Engineer: What surface of the target does the binder cover?

Analyst: The target is an outer membrane lipoprotein-sorting protein from Geobacteraceae, possibly just one domain of it. The binder, a nanobody, covers a set of strands and the loops and helix beside them, where hydrophobic and charged side chains mix. Every structure and binding effect discussed here is a computational prediction, with no measurement behind it.

Engineer: Here is the target sequence: MRHLKTIVRTALAAGLLTAMLSSVCQAEEAASGQLNRIVAAVFAAYGGEQEVAKVRSVVAKGSIVDFMKDKQGAYARYYARPQKLRIEIMPDQGGEVRVLDGMRGWQGSTEALREARPVTIQSMHYQYGYLDLPMGLADRSYGVSYQGRKEYQGKPYDLLHVEVKGAPQLRVFIDPETHLIARVAADFNMGMGSSELSTVYEDFRRVGKVLFPHRLVNYAGNMKLSVISLSELQVNSDIPKEMFAPGMGTYQ

And the starting nanobody: QVQLQESGGGLVQAGGSLRLSCAASGITLTFSDLAWYRQTPGKQRERIAIIEIDGSIYYVDSVKGRFTISRDDAKNTMYLQMNSLIPEDTAVYYCNLKFHGPYRDTNFWGRGTQVTVSS

A model of the two together, with the target as the first chain:
């Protein structure tokens, strides 16, 4: 009687544990299937997975409206895989330059660059991460999970969580009708609290075989920070290595 | 439009206390370094206290132990509590907010408030 009760209790516990593990496995397979379908639709909308995977660098130029200073300036972006980014904002004099190379970064004026502060490096990884998204999905370099259909401002989106080294987790909002990335957001925790940065993608244009947004609107919470409007975008042009290092104007 | 407005300056006897306030409008204190500077006649503006974006707080030696910088995000205001004032603390005091934006850092300054410490 005691041995039979023990065997029955052990068999029931094992059966319940097996059923629970089977349910978790089925939910993971269903979520993975939905993720694969959404990402495949994204690749198709952007020009196909093979064409997206061929993108290794982008040089983009245009203008920026800076609502913090109520000013407009020239904007240039140099992006190269992996983890290389240079941003130049050129007012009449001085300019603003930020450079990322892997886990290192530099910031300053056109006359002087110095090693970037940690907050700037994290922001540059956020920027690299959202600029890299179709390509990083294509080469599977990021951790990605589907979070379901979520509303934002009264409109439904497919929401992805994307893990990018050096940045907070990205929340990527995909338009279920166009399959394009409409918005990226991340919560920055700086010890004193958490604040959201977000970037809205607009004005998609095909360059070669791949779509790229030509208007980026940046926010901190609900506060509009800037609008970047691109007039030129080149894919896979040669970018000198020096563009991704401290160059002329290094501050002593 | 971002504006910083200092208040709480004035005349005080040595050994006294003052509390400076800096109210921000058009920007939240999040993503910013918050600092107080002072300037005496004939000298360059000196940073005397800072709260960095990560919450780290630093003071120059001449005010350490006497001055306390703080912030109240709900009121969008930073403060400088000044105790045990001495005549050498006489200066124009400025609040500073350095916003760490994704594409550039932006400094904002108040207009300054006079603090005069009489012996």
């Amino acid at each position: 009687m005691r041995h039979l009760k023990t065997i029955v209790r052990t068999a029931l516990a094992a059966g319940l544990l097996t059923a629970m593990l089977s349910s978790v496995c089925q939910a993971e397979e269903a979520a993975s299937g939905q993720l694969n379908r959404i990402v495949a639709a994204v690749f198709a909308a952007y020009g196909g997975e093979q064409e997206v995977a061929k993108v290794r660098s982008v040089v983009a130029k245009g203008s920026i409206v800076d609502f913090m200073k109520d000013k407009q300036g020239a904007y240039a972006r140099y992006y190269a895989r992996p983890q290389k980014l240079r941003i130049e904002i050129m007012p009449d004099q001085g300019g603003e330059v930020r450079v990322l190379d892997g886990m290192r970064g530099w910031q300053g004026s056109t006359e002087a660059l110095r090693e970037a502060r940690p907050v700037t490096i994290q922001s540059m990884h956020y920027q690299y991460g959202y600029l890299d998204l179709p390509m990083g999905l294509a080469d599977r370099s990021y951790g990605v999970s589907y979070q379901g259909r979520k509303e934002y401002q009264g409109k439904p989106y497919d929401l992805l969580h994307v893990e990018v080294k050096g940045a907070p987790q990205l929340r990527v909002f995909i338009d279920p009708e166009t399959h394009l990335i409409a918005r990226v957001a991340a919560d920055f925790n700086m010890g004193m609290g958490s604040s959201e940065l977000s970037t809205v993608y607009e004005d998609f244009r095909r360059v070669g075989k791949v779509l790229f947004p030509h208007r980026l609107v940046n926010y901190a919470g609900n506060m509009k920070l800037s609008v970047i409007s691109l007039s030129e975008l080149q894919v896979n042009s040669d970018i000198p290595k020096e563009m991704f290092a401290p160059g002329m104007g290094t501050y002593q | 439009q971002v504006q910083l407005q200092e208040s709480g300056g004035g005349l005080v006897q040595a050994g006294g206390s003052l509390r400076l306030s800096c109210a921000a409008s058009g920007i939240t204190l999040t993503f910013s370094d918050l600092a107080w500077y002072r300037q005496t006649p004939g000298k360059q503006r000196e940073r005397i206290a800072i709260i960095e974006i990560d919450g780290s707080i630093y003071y120059v030696d001449s005010v350490k132990g006497r001055f306390t910088i703080s912030r109240d995000d709900a009121k969008n205001t930073m403060y400088l509590q000044m105790n045990s004032l001495i005549p050498e603390d006489t200066a124009v005091y400025y609040c500073n907010l350095k916003f760490h934006g994704p594409y550039r850092d932006t400094n904002f300054w108040g207009r300054g408030t006079q603090v005069t410490v009489s012996s």

Numbering runs sequentially along each chain, without an antibody scheme. Trial 1 applies F99L/F108L to the nanobody. What happens?

Analyst: The calculation strongly disfavors it. In the starting design, F99 in CDR3 lies against the target's M68, M223 and L225, and F108 also meets M68. The variant cannot be placed reliably on the target. Leucine may cover these methionines less well than an aromatic ring, though either substitution could be responsible. The start remains the working design.

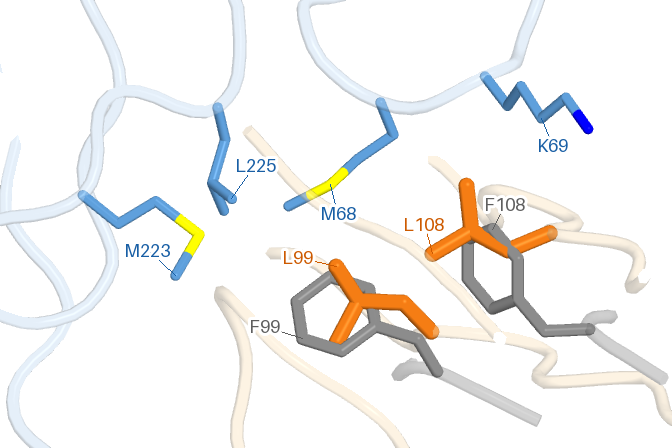
F99L/F108L beside target M68, K69, M223 and L225, with old side chains gray, new ones orange and target residues blue. The close-ups each come from a single predicted structure, whose polar contacts are dashed; only those that persist from model to model count as bonds in the text.

Engineer: Trial 2 is R104T, also in CDR3. How does it fare?

Analyst: Predicted affinity is essentially unchanged. Arginine forms a salt bridge with target D66 and touches E96, but sits near the like-charged K69. Threonine gives up the bridge, hydrogen-bonds to K69 and contacts I89 and E96. The binder's Y103 and D105 also gain backbone hydrogen bonds. Gains and losses seem to cancel, and the substitution is not kept.

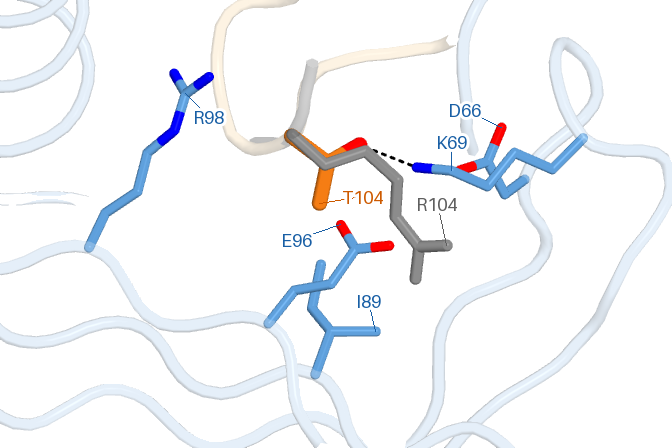
R104T with target D66, K69, I89, E96 and R98.

Engineer: What about trial 3, I53V/Y103T?

Analyst: This pair is predicted to boost binding. In CDR2, valine keeps isoleucine's contacts with target V119 and M190. In CDR3, tyrosine reaches target Y75, I87, I89, Q127, N218 and I228 and hydrogen-bonds to Y130, whereas threonine only grazes its surroundings. Meanwhile, binder P102 gains contact with target N218, and D105 gains a backbone hydrogen bond to target E96, despite their like charges. A smaller residue might let the loop settle better, but the contacts don't fully explain the gain, and neither substitution is isolated. Both enter the working design.

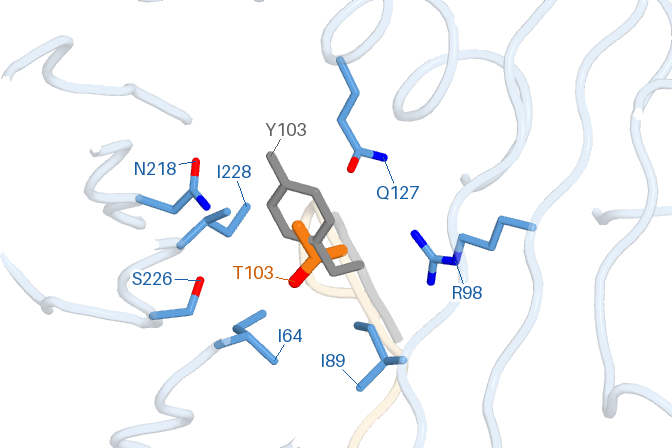
Y103T with target I64, I89, R98, Q127, N218, S226 and I228.

Engineer: Trial 4 combines F31N/G101S. What is the result?

Analyst: Predicted affinity decreases sharply. F31, in CDR1, rests on the target's F188, M190, S195 and L197, a largely hydrophobic patch, and asparagine retains only M190. G101, in CDR3, makes a backbone hydrogen bond to target R98 that serine loses. The binder's V53 and H100 also lose touch with target V119. Either the missing ring or an added side chain at the glycine could be the cause, and both are discarded.

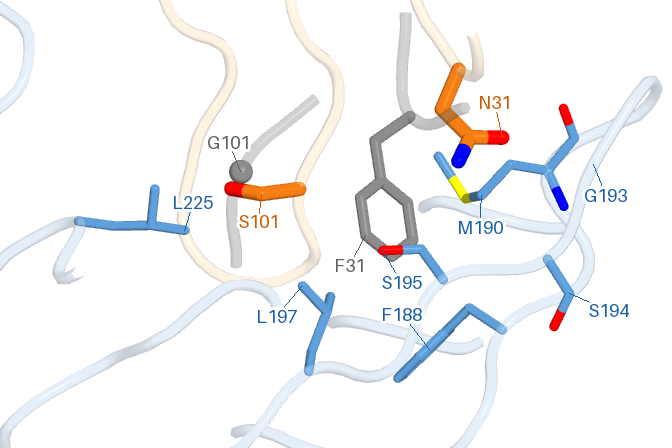
F31N/G101S with target F188, M190, G193, S194, S195, L197 and L225.

Engineer: And F99L/R104W, in trial 5?

Analyst: It is heavily disfavored by the calculation. In the working design, F99 contacts target M68 and L225, while R104 forms salt bridges with target D66 and E96. The variant yields no dependable binding geometry. It shrinks a hydrophobic contact and puts a bulky ring among charged residues, and the two effects cannot be separated. Neither is kept.

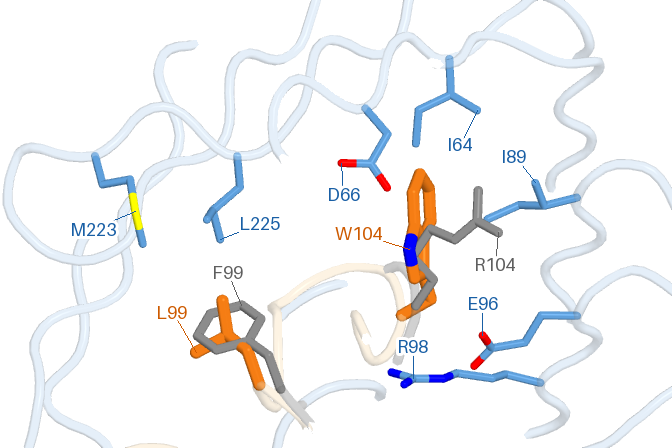
F99L/R104W with target I64, D66, I89, E96, R98, M223 and L225.

Engineer: Trial 6 is F31E alone. What does it do?

Analyst: It is predicted to diminish binding greatly. The ring that covers target F188, M190 and L197 gives way to a carboxylate, and the model no longer settles on a trustworthy complex. Burying a charge against nonpolar side chains is costly, so this patch probably needs a hydrophobic partner. F31 stays.

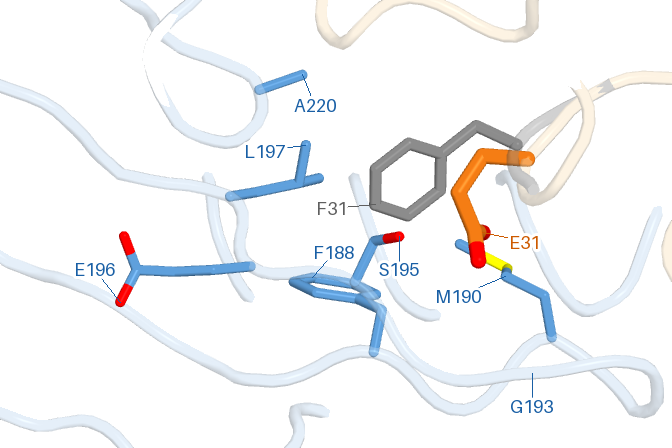
F31E, laid onto the earlier design's pose, with target F188, M190, G193, S195, E196, L197 and A220.

Engineer: How does trial 7, D33P/R104E, come out?

Analyst: Predicted affinity decreases steeply, and the binder's placement becomes uncertain. D33, in CDR1, forms a salt bridge with target R117, which proline cannot do, and proline also constrains the backbone. Glutamate at 104 would face the acidic D66 and E96 that arginine pairs with. Either could do the damage, and the working design takes neither.

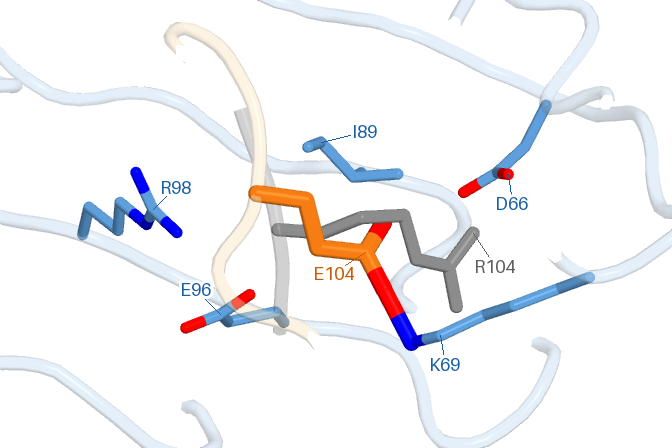
R104E with target D66, K69, I89, E96 and R98.

Engineer: Trial 8 reverses a charge in CDR3 with D105K. What follows?

Analyst: The calculation disfavors it by a wide margin. Aspartate forms a salt bridge with target R98, a hydrogen bond with Q107 and a backbone hydrogen bond with E96. With lysine, no credible complex emerges. Although the acidic E96 is close, pairing with R98 appears to matter more, and lysine would repel that arginine. D105 is retained.

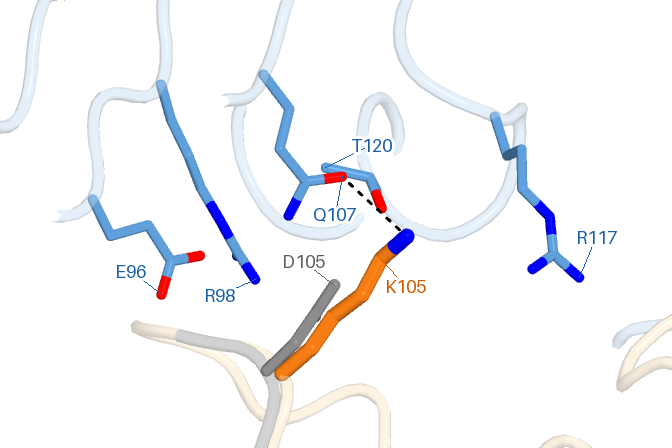
D105K with target E96, R98, Q107, R117 and T120.

Engineer: What does T30V do in trial 9?

Analyst: It leaves predicted binding about where it was. This CDR1 threonine lies along target M190, G193, S194 and S195. Valine, similar in shape, keeps all but G193, while binder D105 loses its backbone hydrogen bond to target E96. Trading the hydroxyl for a methyl seems to offer nothing here, so it is not adopted.

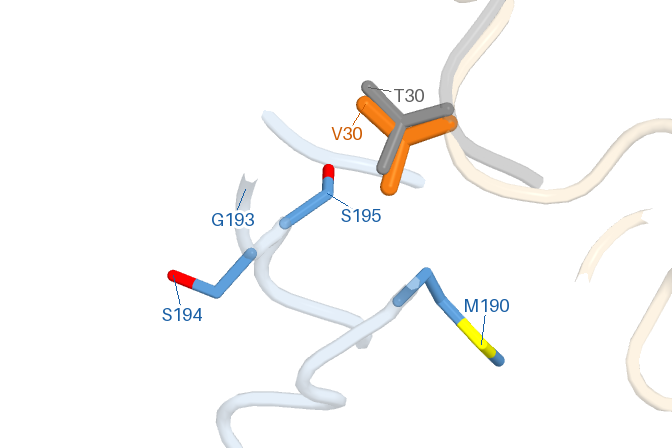
T30V with target M190, G193, S194 and S195.

Engineer: Trial 10 returns to R104T, now alongside V53 and T103. What happens?

Analyst: This time predicted affinity increases. Arginine's salt bridges with target D66 and E96 go, but threonine hydrogen-bonds to both D66 and K69 and still touches I89 and E96. Binder T103 and D105 gain backbone hydrogen bonds to target R98 and K69 respectively, although N107 and F108 lose their contacts with K69. The bond to D66 is absent in trial 2, which suggests that the surrounding substitutions change how well threonine fits. R104T joins the working design.

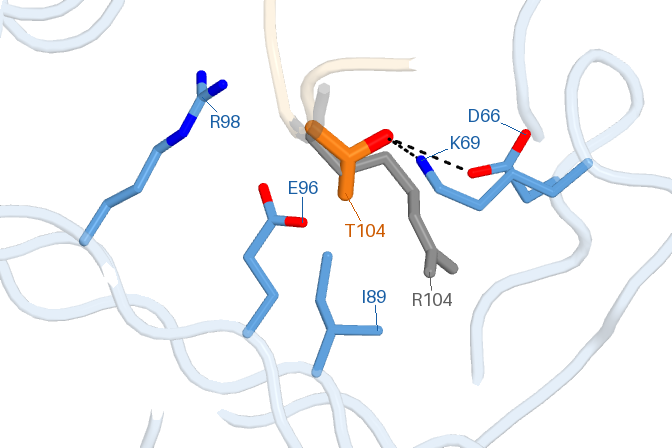
R104T with target D66, K69, I89, E96 and R98.

Engineer: Trial 11 changes two CDR1 neighbors, L29F/T30D. What is the effect?

Analyst: The pair is favored by the calculation. Position 29 has no consistent contact with the target as either residue. At 30, threonine's contacts along target G193, S194 and S195 narrow to S195 alone, now with a hydrogen bond from aspartate. Binder F99 picks up target M223, while P102 loses L197. The new bond may help, or F29 may shape the loop indirectly, so the credit cannot be assigned. Both are carried forward.

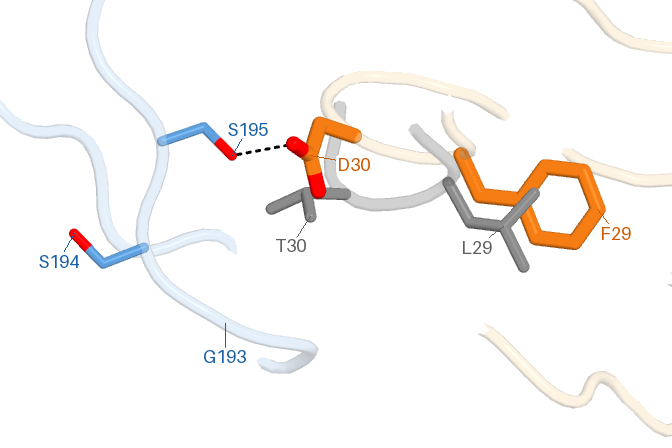
L29F/T30D with target G193, S194 and S195.

Engineer: And trial 12, F99I?

Analyst: Predicted affinity decreases markedly. Phenylalanine spans target M68, M223 and L225, but isoleucine only brushes M68. Since this is the sole substitution, hydrophobicity alone is evidently not enough, and the ring's reach and flat face probably matter. That also fits both trials containing F99L. F99 remains.

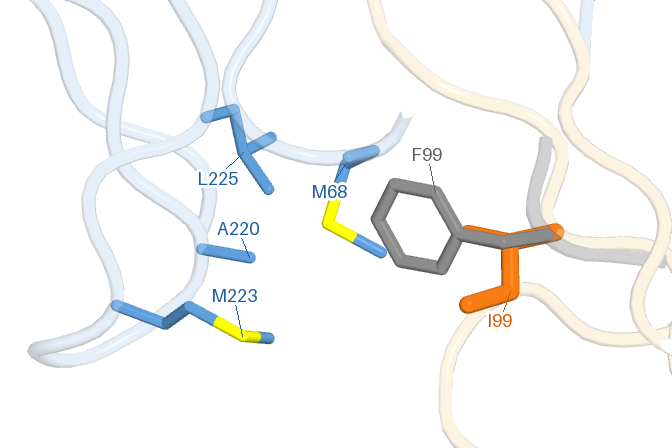
F99I with target M68, A220, M223 and L225.

Engineer: Trial 13 restores two starting residues with V53I/T103Y. How does that go?

Analyst: It is predicted to diminish binding substantially. Isoleucine touches target V119 and M190 just as valine does. Tyrosine keeps threonine's backbone hydrogen bond to target R98, refills its site around I87, I89 and I228, and bonds to Y130 again. Binder H100 gains a hydrogen bond to target R117, while P102 loses N218. These richer contacts don't explain the loss, but the direction agrees with trial 3. V53 and T103 stay, still untested separately.

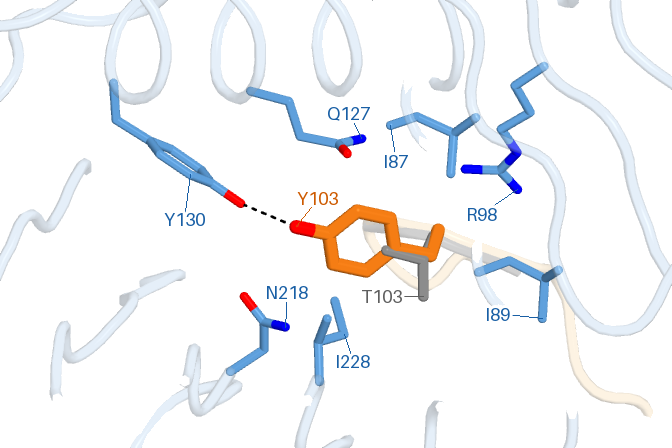
T103Y with target I87, I89, R98, Q127, Y130, N218 and I228.

Engineer: What comes of T104F in trial 14?

Analyst: The calculation clearly disfavors it, and the loss is large. Phenylalanine lies against target D66, I89 and E96 but cannot make threonine's hydrogen bonds to D66 and K69. Binder D105 and T106 lose their bonds to K69 as well. The ring seems to disrupt a polar network, so T104 is kept.

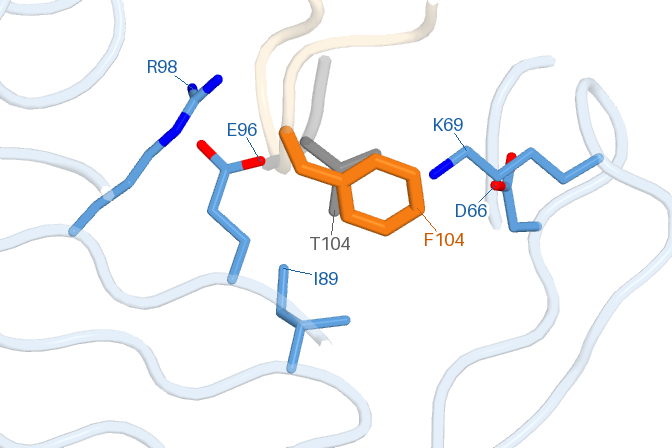
T104F with target D66, K69, I89, E96 and R98.

Engineer: Which design is best overall?

Analyst: The one from trial 11, carrying L29F/T30D/I53V/Y103T/R104T. Its predicted binding is far stronger than the start's, and its interface is modelled with confidence.

Its sequence is: QVQLQESGGGLVQAGGSLRLSCAASGITFDFSDLAWYRQTPGKQRERIAIIEVDGSIYYVDSVKGRFTISRDDAKNTMYLQMNSLIPEDTAVYYCNLKFHGPTTDTNFWGRGTQVTVSS

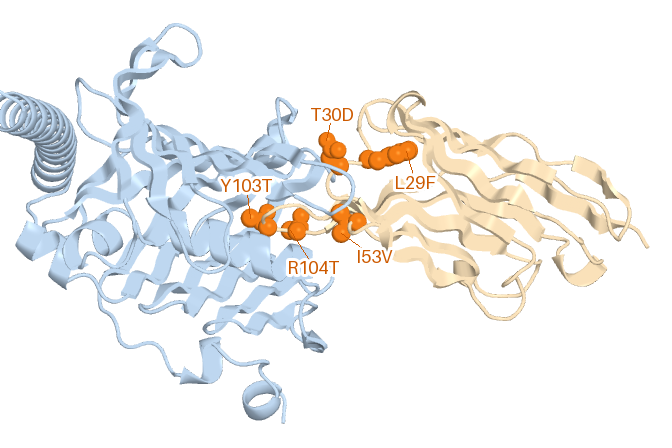
The whole final complex, with the target pale blue, the binder pale orange and side chains that differ from the start as orange spheres.

Engineer: So what does this target want from a binder?

Analyst: The predictions favor two aromatic anchors: F31 on the target's F188, M190 and L197, and F99 across its M68, M223 and L225. They also favor an acidic residue at 105 facing target R98, which the backbone of binder residues 101 to 103 engages too. At 104, a small polar side chain that bonds to target D66 and K69 does best among those tried, once V53 and T103 are present.

V53 with T103, and F29 with D30, are supported only as pairs. The salt bridges from binder D33 and E52 to target R117 are part of the final model, though neither is tested alone.

The predictions argue against a charge at 31, a smaller aliphatic residue at 99, a bulky ring at 104 and a positive charge at 105. They also warn against choosing a side chain simply because it touches more of the target.